# Recognition of endoribonuclease YoeB by a nanobody

This site on the bacterial endoribonuclease YoeB posed a problem of mixed chemistry. Its strands and loops set aliphatic and aromatic side chains beside charged ones, and a binder covering the nonpolar surface risked stripping water from the charges too.

Target sequence: MRLVWDPSAWEDYTHWQTIDRRVLKRVNTLIDSCLREPFAGIGKPEQLKYGAQGAWSRRITDEHRLVYLVDGDDLVILQARYHY

Starting nanobody sequence: EVQLVESGGGVVQPGGSLRLSCAASGFTLGSYLMYWYRQAAGIERELIARISPTGNTKYVDSVKGRFTISRDNSENTMYLQMNSLRAEDTGLYYCAKYQWDRSRGQLGQIWGQGTLVTVSS

Modelled complex:
Amino acid sequence: MRLVWDPSAWEDYTHWQTIDRRVLKRVNTLIDSCLREPFAGIGKPEQLKYGAQGAWSRRITDEHRLVYLVDGDDLVILQARYHY
Amino acid sequence: EVQLVESGGGVVQPGGSLRLSCAASGFTLGSYLMYWYRQAAGIERELIARISPTGNTKYVDSVKGRFTISRDNSENTMYLQMNSLRAEDTGLYYCAKYQWDRSRGQLGQIWGQGTLVTVSS
Repeated sequence: MRLVWDPSAWEDYTHWQTIDRRVLKRVNTLIDSCLREPFAGIGKPEQLKYGAQGAWSRRITDEHRLVYLVDGDDLVILQARYHY
Repeated sequence: EVQLVESGGGVVQPGGSLRLSCAASGFTLGSYLMYWYRQAAGIERELIARISPTGNTKYVDSVKGRFTISRDNSENTMYLQMNSLRAEDTGLYYCAKYQWDRSRGQLGQIWGQGTLVTVSS
């Protein structure tokens, strides 16, 4: 799969690069898991609201979620900071 | 403010060509996955084409080989070149991008008003 970043999610990611490397490592682990198995694995993957084209969420920490969507061969990261 | 404005629709005969435009404002179009949808009367909108930030394209089978999506980042505009038009291509054409509403935890889409394509028999 190809990894695609929403610009706001890239800002979330670069936040972790400068603020908390443990969270960054967790985010990287979750993304690697998503690239292999987007709908199963670590972080309690969960489909959000609407249907087959809907967003998915994985737990980074209690306070933070990785939100993503699968669009063909693309894994699109929509959020990597805060809880929705 | 994020906006999308479609244009370039019109009436054409079968076998004809049109080029649709999608002008974006309030965001950099080339940084997002961008989509073309169409909607015939009485039918739900259907995805027809998409372009990624790196320029990778995908098409549904019904338009593959006839439609070409492209963009001009200097004009912040996406295009849909439609060739070999058929009666079943008649409909309202929309460009779209996903919009993640972080405060509500909702994935939505931003659409324009649409541009009408009529392929007359």

All structures and effects on binding were predicted by computer, not measured. Each variant carried one edit to the working design, the best nanobody up to that point. Residues are numbered sequentially along each chain, not by an antibody convention.

## 1. Glutamate in place of Tyr32

Glutamate in place of Tyr32, in CDR1, was predicted to diminish binding. The tyrosine had rested against the target's Pro7, and the variant could not be placed with confidence. A negative charge may have been unwelcome near the target's Asp6.

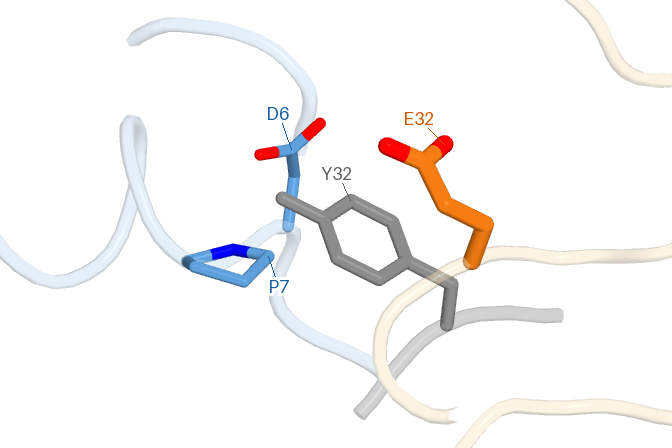
Glutamate (orange) in place of Tyr32 (gray), with the target's Asp6 and Pro7 (blue). Each close-up shows one of several predicted models, with close polar atoms joined by dashes; the text follows the consensus of the predictions, so the two can differ.

## 2. Phenylalanine in place of Trp100

With phenylalanine in place of Trp100, in CDR3, the nanobody was far less likely to bind, by the model. Tryptophan had contacted the target's Leu48, Val67, Leu78, Gln79 and Tyr84 and hydrogen-bonded to Gln79. No reliable pose remained, probably because a phenyl ring offers less surface and no hydrogen-bond donor.

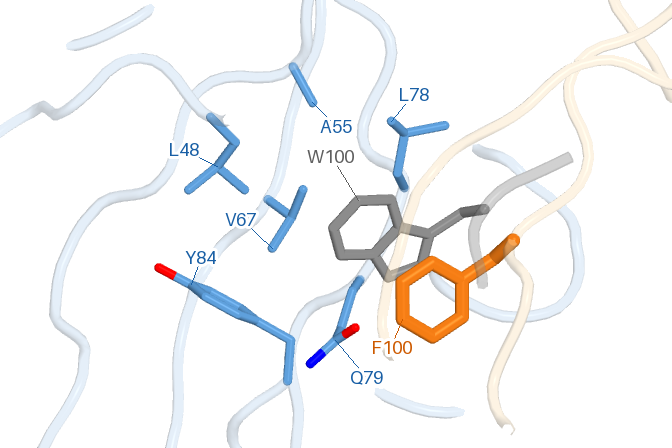
Phenylalanine in place of Trp100, overlaid on the earlier pose, with target residues including Leu48, Val67 and Gln79.

## 3. Glutamine in place of Arg102

Glutamine in place of Arg102, in CDR3, diminished predicted binding. Arginine had formed a salt bridge with the target's Asp12 and lain against its Gln79. Neutral glutamine could not supply that ion pair, which may explain the variant's uncertain placement.

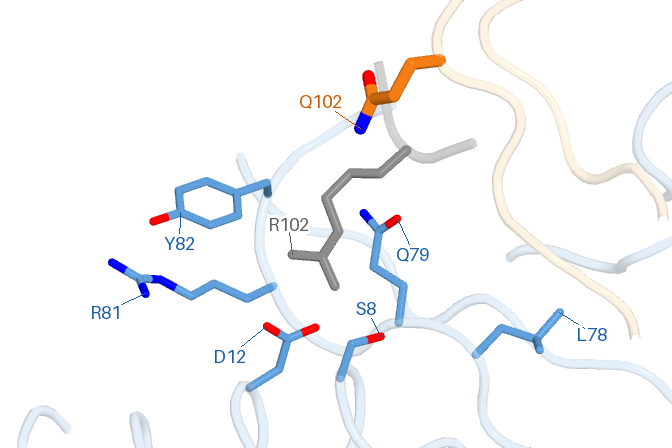
Glutamine in place of Arg102, overlaid on the earlier pose, with target residues including Asp12, Gln79 and Arg81.

## 4. Threonine in place of Tyr35

By the model, threonine in place of Tyr35 made binding less likely. This CDR1 tyrosine had touched and hydrogen-bonded to the target's Asp71. The variant found no dependable pose; threonine also has a hydroxyl, but presumably lacked the reach.

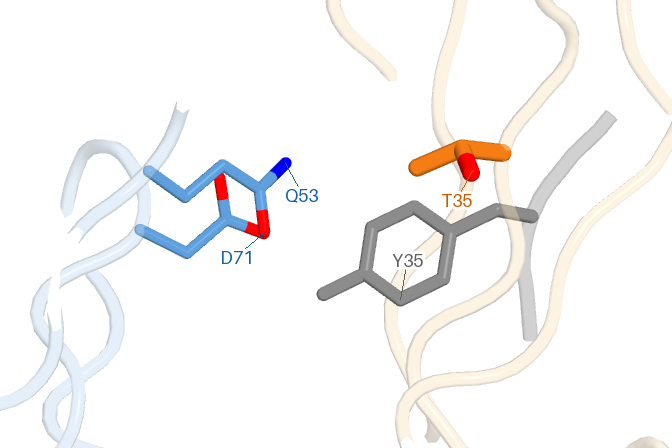
Threonine in place of Tyr35, with the target's Gln53 and Asp71.

## 5. Threonine in place of Tyr32

Threonine in place of Tyr32 left predicted binding about unchanged and was not kept. No stable contact replaced that with the target's Pro7, and the binder's Trp100 stopped packing against the target's Gln79. The ring thus seemed dispensable, suggesting that glutamate had been penalized for its charge.

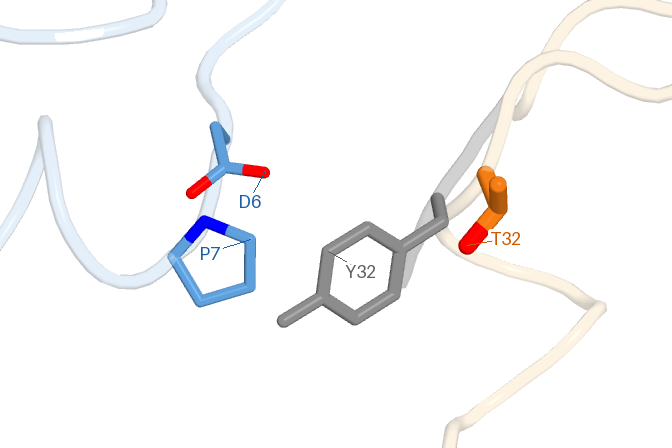
Threonine in place of Tyr32, with the target's Asp6 and Pro7.

## 6. Alanine in place of Leu107

Alanine in place of Leu107, in CDR3, was predicted to diminish binding greatly. Leucine had leaned on the target's Ala55, and trimming it to a methyl group left no convincing complex. Its nonpolar bulk apparently mattered more than that modest contact implied.

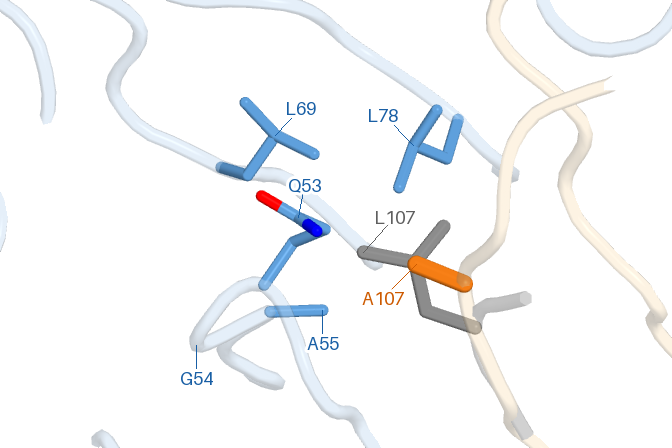
Alanine in place of Leu107, with target residues including Ala55, Leu69 and Leu78.

## 7. Lysine in place of Gly105

Lysine in place of Gly105 made binding much less likely, by the model. The CDR3 glycine had only grazed the target's Tyr84, so lost contacts did not explain why the pose became uncertain. The loop may have needed glycine's small size or backbone freedom.

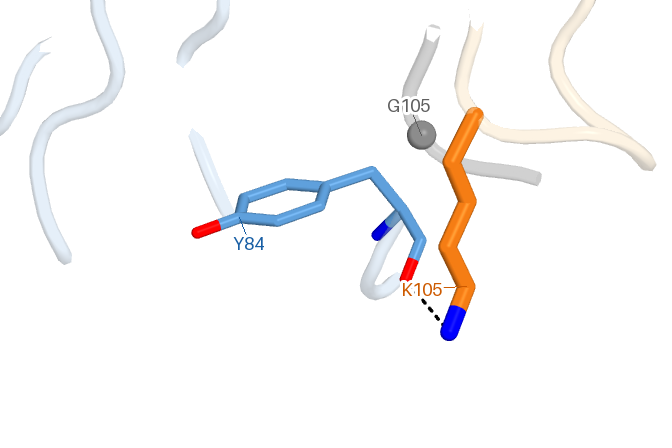
Lysine in place of Gly105, with the target's Tyr84.

## 8. Aspartate in place of Tyr98

Predicted binding diminished with aspartate in place of Tyr98, in CDR3. The ring had covered the target's Leu69, and the variant had no trustworthy pose. A short, strongly hydrated carboxylate was probably a poor partner for that hydrocarbon surface.

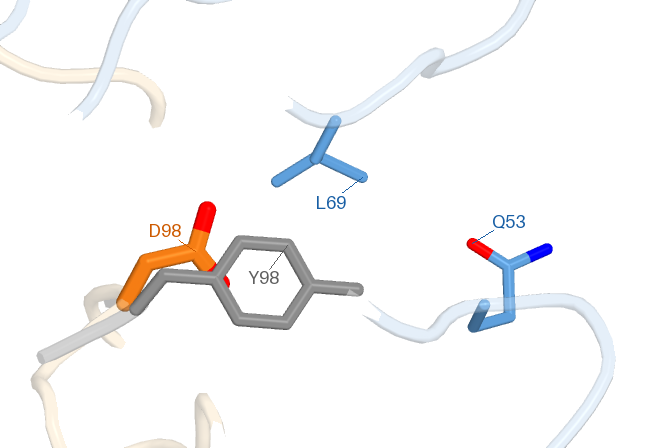
Aspartate in place of Tyr98, overlaid on the earlier pose, with the target's Gln53 and Leu69.

## 9. Asparagine in place of Leu33

Asparagine in place of Leu33, in CDR1, was predicted to boost binding, and this variant became the working design. A nonpolar contact with the target's Val76 gave way to hydrogen bonds with its Asp71 and Asp74. An amide of roughly leucine's size plausibly repaid these carboxylates for displaced water. Elsewhere, the binder's Leu107 gained contact with the target's Leu69, while the binder's Trp100 lost its packing against the target's Gln79.

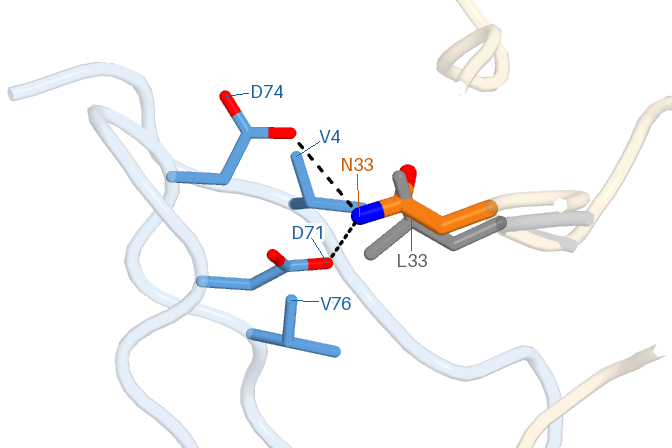
Asparagine in place of Leu33, with the target's Val4, Asp71, Asp74 and Val76.

## 10. Histidine in place of Tyr35

With histidine in place of Tyr35, the nanobody was far more likely to bind, by the model, and the edit joined Asn33 in the working design. Histidine kept the hydrogen bond to the target's Asp71 without tyrosine's packing there. The binder's Asn33 now lay against that aspartate, its Leu107 reached the target's Ala52, and its Arg50 was no longer near the like charge of the target's Arg2. The smaller ring may have let the whole interface settle more favorably.

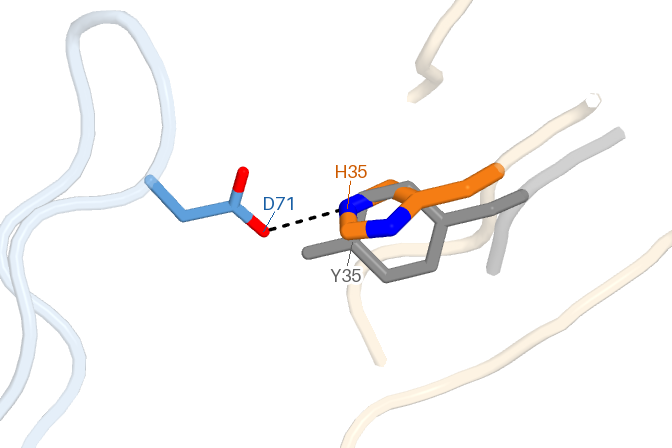
Histidine in place of Tyr35, with the target's Asp71.

## 11. Asparagine in place of Leu107

Asparagine in place of Leu107 sharply diminished predicted binding. Leucine had nestled among the target's Ala52, Ala55 and Leu69, with a hydrogen bond between its backbone and that of Ala52. Asparagine held no lasting contact and the nanobody adopted a different pose, suggesting that similar size could not substitute for hydrophobicity.

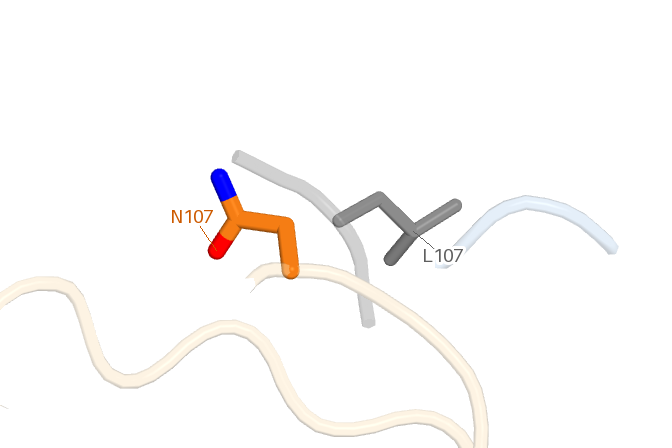
Asparagine in place of Leu107, with the earlier binder overlaid on the new pose.

## 12. Leucine in place of Asn33

Leucine in place of Asn33, a return to the starting residue, made binding far less likely, by the model. The amide that had bonded to the target's Asp71 and Asp74 was gone, and no credible pose emerged. The binder's His35 apparently could not serve this acidic patch without it.

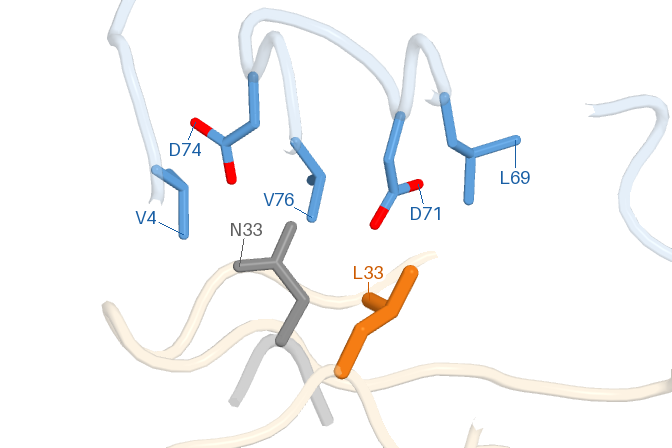
Leucine in place of Asn33, with target residues including Asp71, Asp74 and Val76.

## 13. Serine in place of Leu107

Serine in place of Leu107 was predicted to diminish binding severely. It retained none of leucine's contacts with the target's Ala52, Ala55 and Leu69, probably being too small and polar. The pose shifted, and the binder's Pro53 parted from the target's Val4.

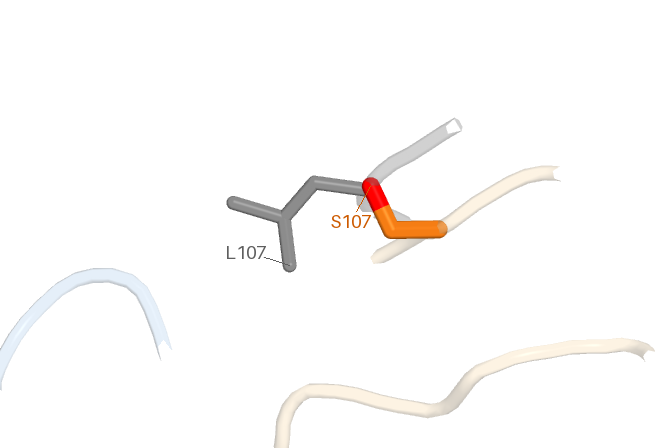
Serine in place of Leu107, with the earlier binder overlaid on the new pose.

## 14. Glutamine in place of Asn56

With glutamine in place of Asn56, in CDR2, binding was about as likely as before, by the model, and the working design stood. Both amides rested against the target's Arg2, so the extra methylene seemed to matter little.

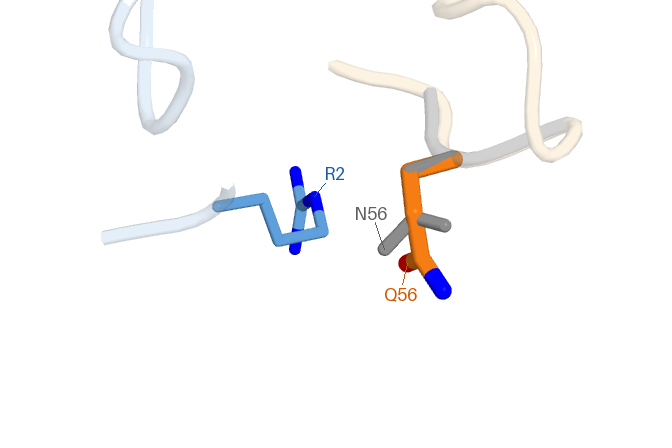
Glutamine in place of Asn56, with the target's Arg2.

## 15. Valine in place of Leu107

By the model, valine in place of Leu107 left the nanobody much less likely to bind. Valine still touched the target's Ala55 but lost its Ala52 and Leu69, along with the backbone hydrogen bond. Nonpolar character appeared insufficient without leucine's length and shape.

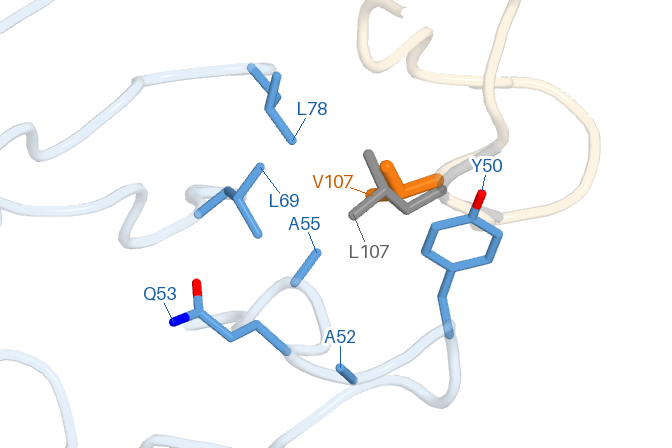
Valine in place of Leu107, with target residues including Ala52, Ala55 and Leu69.

## 16. Phenylalanine in place of Ser52

Phenylalanine in place of Ser52, in CDR2, greatly diminished predicted binding. Serine had merely brushed the target's Asp74, and the variant could not be reliably positioned. A large nonpolar ring may have crowded this charged part of the site.

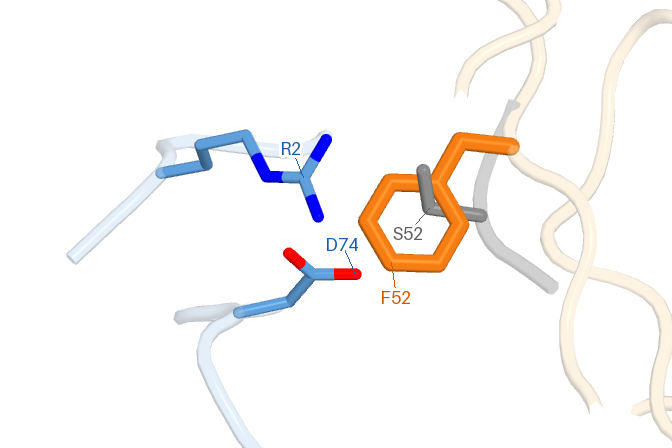
Phenylalanine in place of Ser52, with the target's Arg2 and Asp74.

## 17. Histidine in place of Trp100

Histidine in place of Trp100 was predicted to diminish binding steeply. The indole had spanned the target's Leu48, Val67, Leu78 and Tyr84 while hydrogen-bonding to its Gln79, and without it the pose was uncertain. Histidine can donate a hydrogen bond, but probably offered too little nonpolar surface.

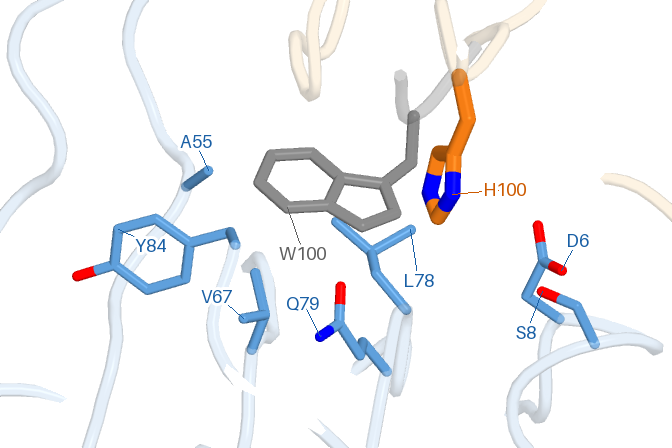
Histidine in place of Trp100, overlaid on the earlier pose, with target residues including Val67, Leu78 and Gln79.

## The final design and what YoeB asked of it

The best design was variant 10, carrying Asn33 and His35. By the model, it was far more likely to bind than the starting nanobody, and its interface was predicted with confidence.

Final nanobody sequence: EVQLVESGGGVVQPGGSLRLSCAASGFTLGSYNMHWYRQAAGIERELIARISPTGNTKYVDSVKGRFTISRDNSENTMYLQMNSLRAEDTGLYYCAKYQWDRSRGQLGQIWGQGTLVTVSS

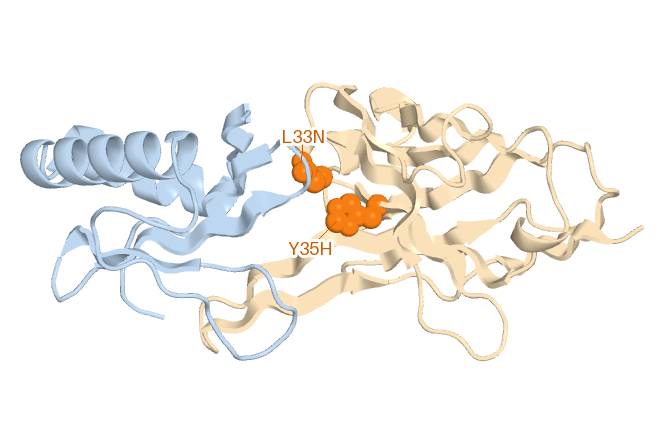
The final complex, with YoeB pale blue, the nanobody pale orange and its edited Asn33 and His35 side chains as orange spheres.

The predictions favored large hydrophobic side chains in CDR3: Trp100 against the target's Leu48, Val67, Leu78 and Tyr84, Leu107 against its Ala52, Ala55 and Leu69, and Tyr98 against its Leu69. In CDR1 they favored compact hydrogen-bond donors, with Asn33 and His35 sharing the target's Asp71 and Asn33 also engaging its Asp74. Positive charge was preferred at Arg102, opposite the target's Asp12. The binder's Arg50 and Lys58 formed modelled salt bridges with the target's Asp71 and Asp73, respectively, though neither was tested by an edit.

The binder tolerated threonine at position 32 and glutamine at 56. The predictions disfavored acids at 32 and 98, leucine at 33, threonine at 35, smaller rings at 100, shorter or polar side chains at 107, and the bulky replacements tried for Ser52 and Gly105.